# A nanobody against ribose-5-phosphate isomerase B

The starting design is a 121-residue nanobody that sits against a surface loop of ribose-5-phosphate isomerase B from Gemmatimonadota. Every structure and effect on binding here is a computer prediction, and none has been measured.

Target: MAHPGERIPIASDHAGFELKERLRTVLSEMGYSVDDIGTHSTASTDYPDYAHPLSQQVSDGAVQRGVLLCGTGLGMSYVANRYPGVRAAVSWSPEIAALARKHNDANVLVLPARFVSDEDAIAILRTWLETPFEGGRHQGRVAKIEQTNEHGDDTPGSGA

Starting binder: QVQLVESGGGLVQPGGSLRLSCAASGISFILSRVGWYRQAPGKQRELVARSYATGSTAYADSVKGRFTISRDNDKSTVYLQMNSLKPEDTAVYYCNIITLNDETDQDVHSWGQGTQVTVSS

Modelled complex:
């Protein structure tokens, strides 16, 4: 199923660069408008420099979804999940990607480039893009994720 | 010191089968990407199959459905089961292990000495 014109940012560090280039082609073939944030070579880079711009766009609602890649996926997920409203899921199989969508409404896919083949990464990506959130009991659970900021919030107390 | 020892090559008729083995030492096998490359005379070395630590696998298009890679982490051994062999599969097959160099943050390839596979009537 094609999503003509949907804009999907994609970013990687050096470890994910080659897989990112492959997935850019796949996304374009599926009809998405790909915004390649980088990196642009295999030269060593710092994953936060790429995760921050992508995560900000998802958090702000400028895009609905994004794709991050690094060696393990873990660093990318740490950065992304600090942003309000971002639910980044490291996925190393289509089954995990499907459940991340169905149950957790994941809006950022994170791929561990050193741990999946190109073929499996493509299957994960297709599954993640095509699987809807189920809602129901999962909606209430997902809504609670943002509650972790309530005690660290600068909101003034009700007293005066 | 990384050491990779291949075995299982030989001469086989078209349509036959062979199983290659590669025993690894001096390396954290369970965390490694492990696999097989081949090089025919006058050709560049090409990837045949790779096994990732997660169980993800990759195959060259020319061998899909005929070759199966597997690994035994307890024995630090990677296998290549080659079925329905063709004359085009004739090559030296090399065991390959990819690890991460902690100082450079780059992949490092280690290679075995190779085992000859010849498919001929």

Numbering runs sequentially along each chain, without antibody conventions. The binder's CDR2 lies along the target loop from R114 to S117. Binder residues R33 in CDR1 and D105 and D107 in CDR3 gather around target R114, while framework K64 forms a salt bridge with target E119.

Swaps are always in the binder. Each mutant is made from and compared with the parent sequence, meaning the best design so far.

## 1. R33G, Y52R and L100R

Q: R33 rests against target R114, Y52 lies along target R114 to S117, and L100 in CDR3 grazes R114. Do R33G, Y52R and L100R together improve predicted affinity?

A: No, predicted affinity drops sharply, and the mutant has no reliable placement. Lost packing and new positive charges near R114 are plausible causes, but the swaps cannot be judged separately.

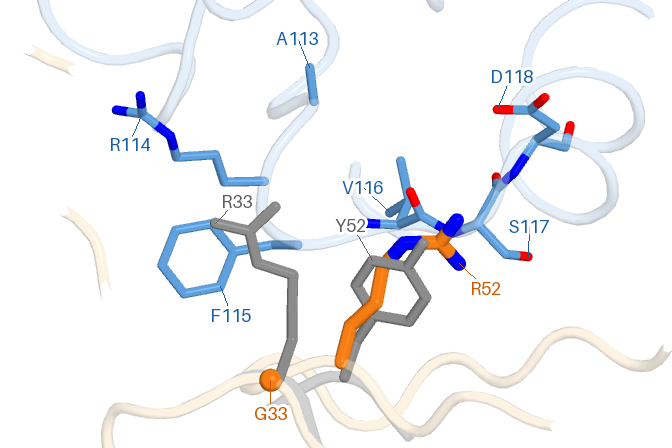
Y52R and R33G, laid onto the parent's pose, with old side chains gray, new ones orange and target A113 to D118 blue. The close-ups each come from a single predicted structure, whose polar contacts are dashed; some don't hold up in repeat predictions, and the text doesn't count them.

## 2. D107Q

Q: D107 forms a salt bridge with target R114. What is the verdict on D107Q?

A: Highly detrimental in the prediction, with no dependable pose left. Glutamine can hydrogen-bond but is uncharged, which suggests that the negative charge facing R114 matters.

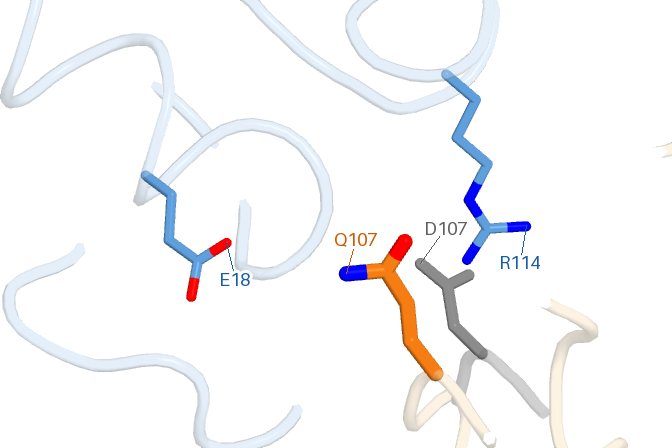
D107Q with target E18 and R114.

## 3. R33K

Q: R33 lies against target R114 despite their like charges. Does R33K help, hurt or make no difference?

A: It hurts modelled binding. Lysine keeps the repulsion but loses the packing, and binder D105 loses its backbone hydrogen bond to R114. Arginine's flat guanidinium group may offer contact that offsets the charge penalty.

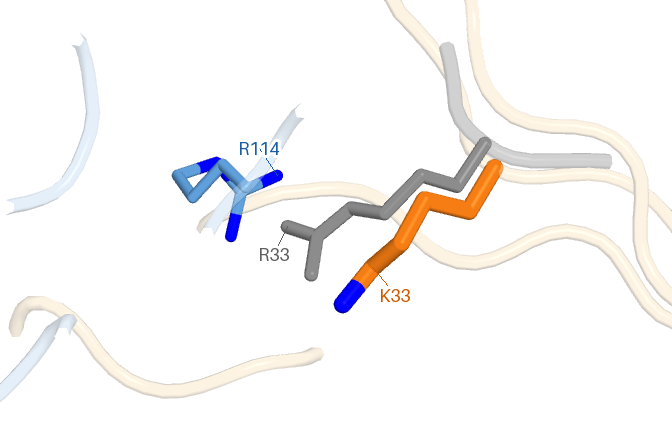
R33K with target R114.

## 4. R33K, Y52I and A58V

Q: R33 and Y52 both contact target R114, Y52 continues along the loop, and A58 in CDR2 brushes target S117. Suppose R33K, Y52I and A58V are introduced. What happens to binding?

A: It is predicted to weaken greatly, and the binder's position becomes uncertain. R33K alone costs less, so the other swaps probably add damage, perhaps because isoleucine cannot cover the loop as a ring does.

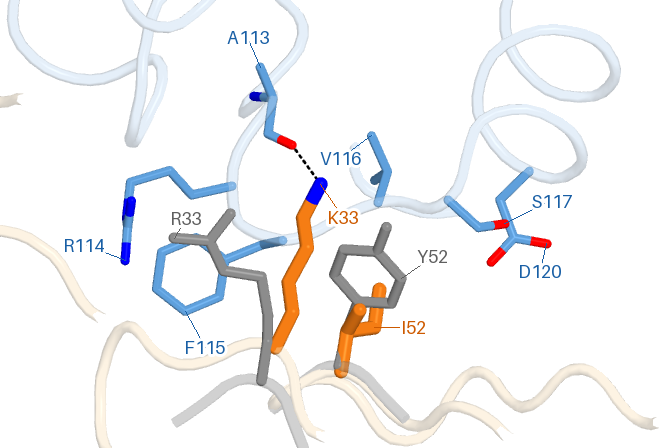
Y52I and R33K with target A113 to S117 and D120.

## 5. A53S

Q: A53 in CDR2 nestles against target F115. Does the A53S mutant bind more or less tightly than the parent sequence?

A: Less tightly, by prediction. Serine only skims F115, and its polar hydroxyl is probably a poor partner for that greasy ring.

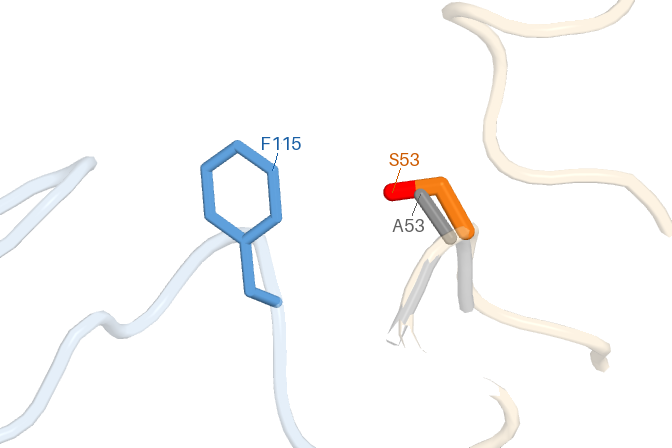
A53S with target F115.

## 6. T57G

Q: T57 in CDR2 hydrogen-bonds to target S117 through its own backbone. Does T57G make the binder less sticky?

A: Yes, it is expected to be less sticky. The backbone bond survives, but neighboring S56 loses its packing with target V116. Glycine's flexibility may loosen this stretch of CDR2.

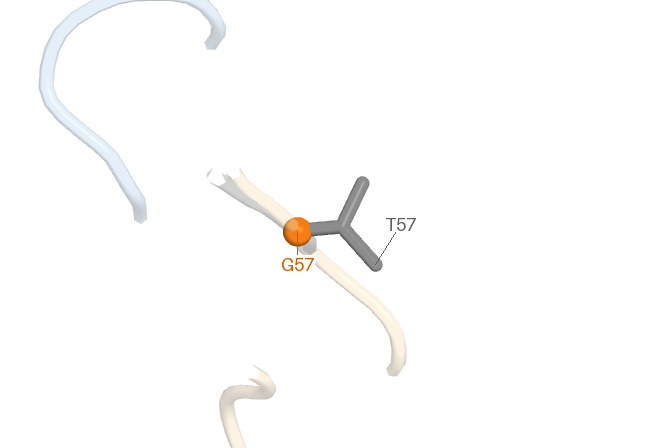
T57G, with no target residue close enough to draw.

## 7. A53P

Q: A53 touches the ring of target F115. Does A53P improve predicted affinity?

A: Yes, predicted affinity improves. Proline keeps the F115 contact, and binder D105 gains a salt bridge with target R114. Proline is nonpolar, unlike serine, and its rigidity may also steady CDR2. This mutant becomes the parent sequence.

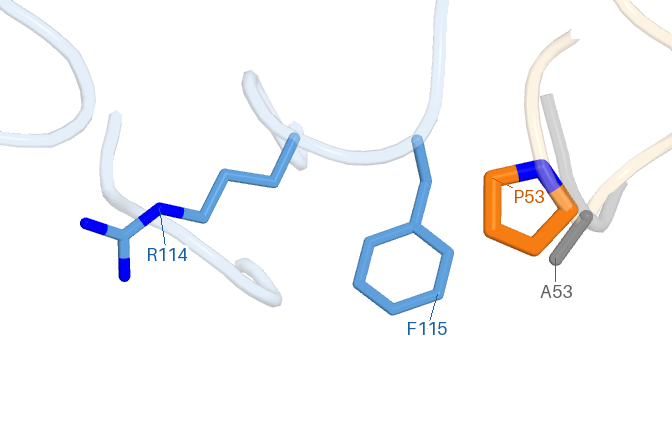
A53P with target R114 and F115.

## 8. S56D and Q106M

Q: S56 in CDR2 touches target V116 and hydrogen-bonds to S117 and D120. Q106 in CDR3 hydrogen-bonds to the backbone of target T42. What is the verdict on S56D with Q106M?

A: Detrimental, as modelled. D56 still bonds to S117 but loses V116 and presses its negative charge against D120, while binder T57 loses its backbone bond. M106 settles against target H14 and S44, binder T104 gains a backbone bond to S44, and binder D105 nears the like-charged target D13. Repulsion at D120 is a likely culprit, though neither swap is isolated.

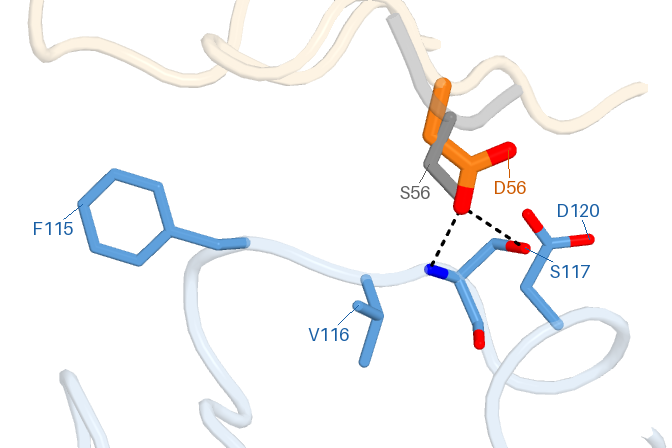
S56D with target F115, V116, S117 and D120.

## 9. S56L and D105N

Q: S56 bonds to target S117 and D120, while D105 hydrogen-bonds to target H14 and R114 and forms a salt bridge with the latter. Do S56L and D105N help, hurt or make no difference?

A: They hurt predicted binding badly, leaving no trustworthy arrangement. Leucine lacks serine's hydroxyl and asparagine lacks aspartate's charge, so either could be responsible.

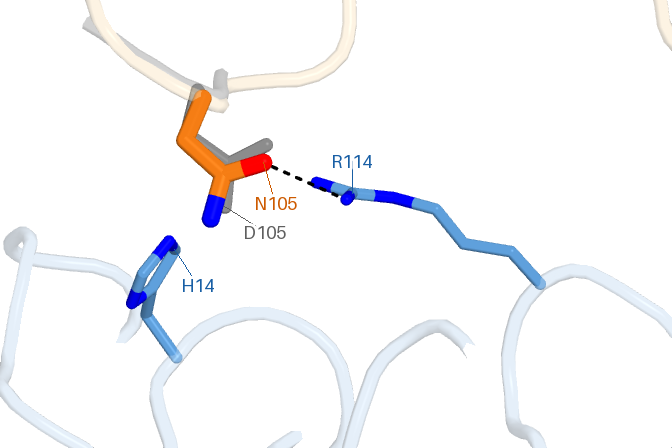
D105N with target H14 and R114.

## 10. Y52N

Q: Y52 spans target R114, F115, V116 and S117. Suppose Y52N is introduced. What happens to binding?

A: It is expected to weaken severely, and the binder finds no convincing position. This lone swap suggests that the loop needs tyrosine's broad surface, which a small amide cannot supply.

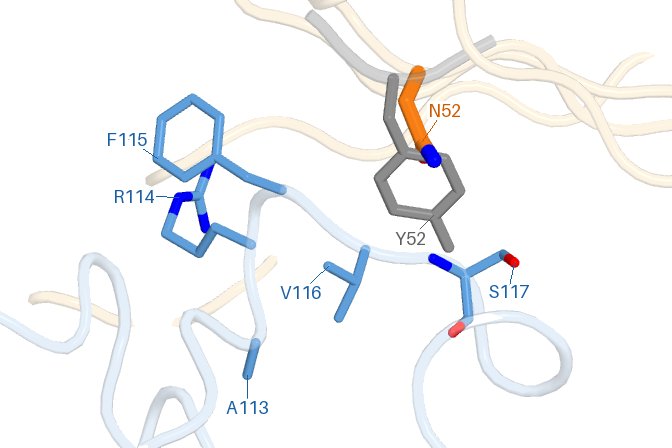
Y52N with target A113 to S117.

## 11. R33D, S56V and D105W

Q: R33 leans on target R114, S56 bonds to target S117 and D120, and D105 links target H14 and R114. With R33D, S56V and D105W, is binding tighter or looser?

A: Far looser in the prediction, with the pose unresolved. Aspartate at 33 might attract R114, but the mutant also gives up arginine's bulk, a hydroxyl and a salt-bridging acid. No single swap can be blamed.

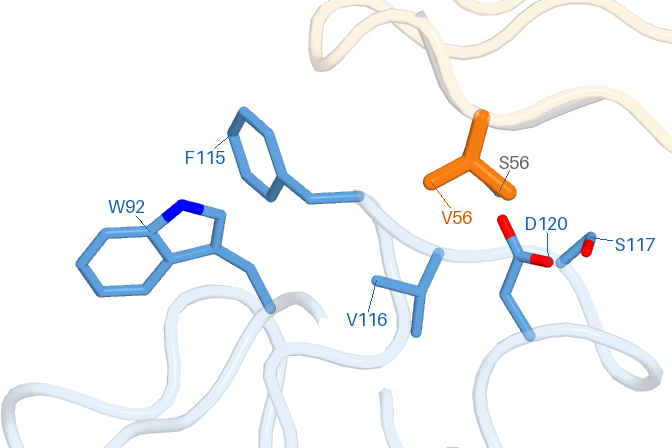
S56V, laid onto the parent's pose, with target W92, F115 to S117 and D120.

## 12. T57I and Q106L

Q: T57's backbone bonds to target S117, and Q106 bonds to the backbone of target T42. Do T57I and Q106L make the binder less sticky?

A: No, it is predicted to be stickier. I57 only grazes S117, while L106 trades its hydrogen bond for packing against target H14 and S44. Binder T104 gains a backbone bond to S44, although binder D105 approaches target D13.

Methionine at 106 makes the same contacts in mutant 8, so this patch may suit a nonpolar side chain, with S56D perhaps masking the benefit there. Credit still belongs to the pair, and both swaps enter the parent sequence.

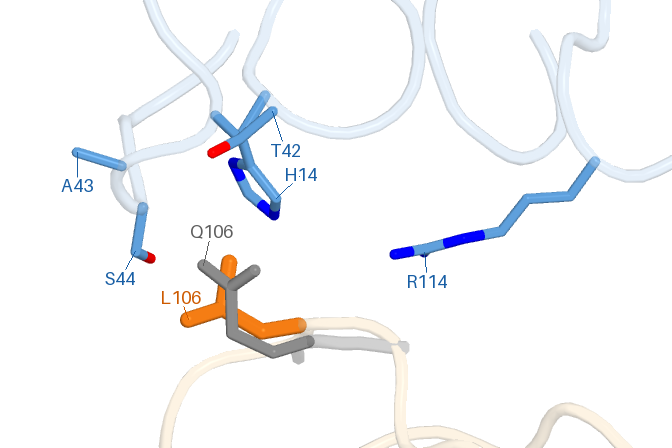
Q106L with target H14, T42 to S44 and R114.

## 13. S28T

Q: S28 in CDR1 has no lasting contact with the target. Does S28T improve predicted affinity?

A: No, predicted affinity is about steady. Threonine makes no lasting contact either, and the parent sequence keeps serine.

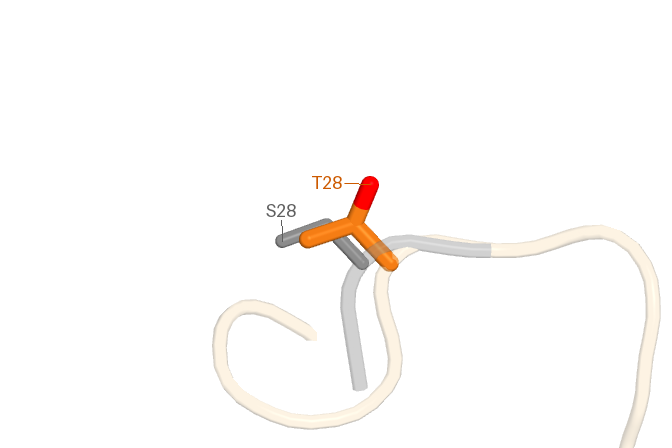
S28T, with no target residue within drawing range.

## 14. S32N, L100V and N101D

Q: L100 now rests against target R114, while S32 in CDR1 and N101 in CDR3 make no steady contact. What is the verdict on S32N, L100V and N101D?

A: Beneficial, by prediction. V100 still touches R114, and the other two remain out of steady contact, so the contacts do not explain the gain. All three swaps are carried forward.

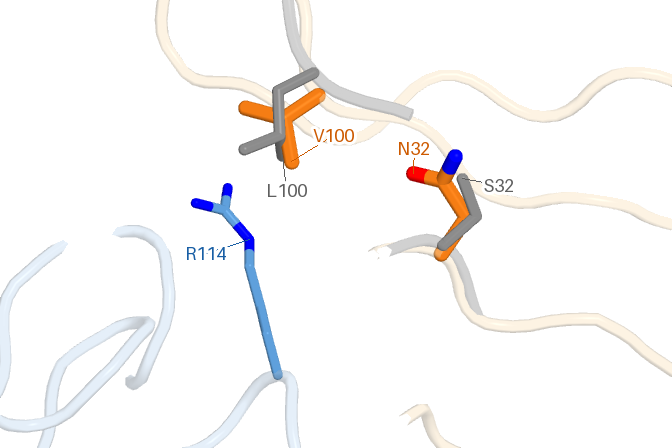
L100V and S32N with target R114.

## 15. Y52W

Q: Y52 still covers target R114 to S117. Does Y52W help, hurt or make no difference?

A: It hurts computed binding. Tryptophan covers F115 to S117 and adds a hydrogen bond to the V116 backbone, but loses R114. A large ring seems to preserve the pose better than asparagine does, yet tyrosine's shape apparently fits best.

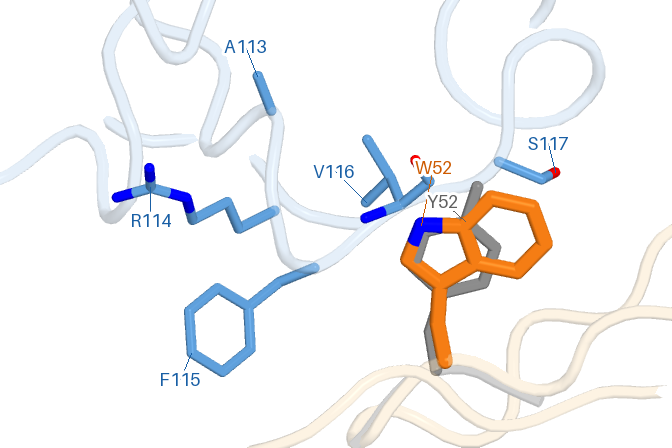
Y52W with target A113 to S117.

## The best design

Mutant 14 is the best overall, carrying S32N, A53P, T57I, L100V, N101D and Q106L. It is predicted to bind far better than the starting design, with a confidently modelled interface.

Final binder: QVQLVESGGGLVQPGGSLRLSCAASGISFILNRVGWYRQAPGKQRELVARSYPTGSIAYADSVKGRFTISRDNDKSTVYLQMNSLKPEDTAVYYCNIITVDDETDLDVHSWGQGTQVTVSS

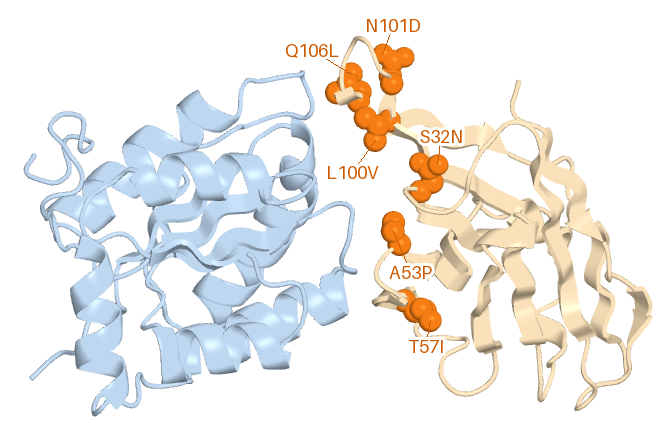
The final complex, with the target pale blue, the binder pale orange and side chains that differ from the start as orange spheres.

## What this target wants

The predictions favor a binder that surrounds target R114, with acids at 105 and 107 and packing from R33, Y52 and V100. Along the rest of that loop, they favor tyrosine at 52, nonpolar proline at 53 against F115, and a small hydroxyl at 56 for S117 and D120. Binder T54, which bonds to the F115 backbone, and K64, which pairs with E119, persist but are untested. Leucine at 106 appears to suit target H14 and S44, though it is tested only alongside T57I.

The predictions argue against neutralizing D107, replacing Y52, or using lysine at 33, serine at 53 or glycine at 57. On evidence from combined swaps only, they also discourage removing D105's charge or putting an acidic or greasy side chain at 56.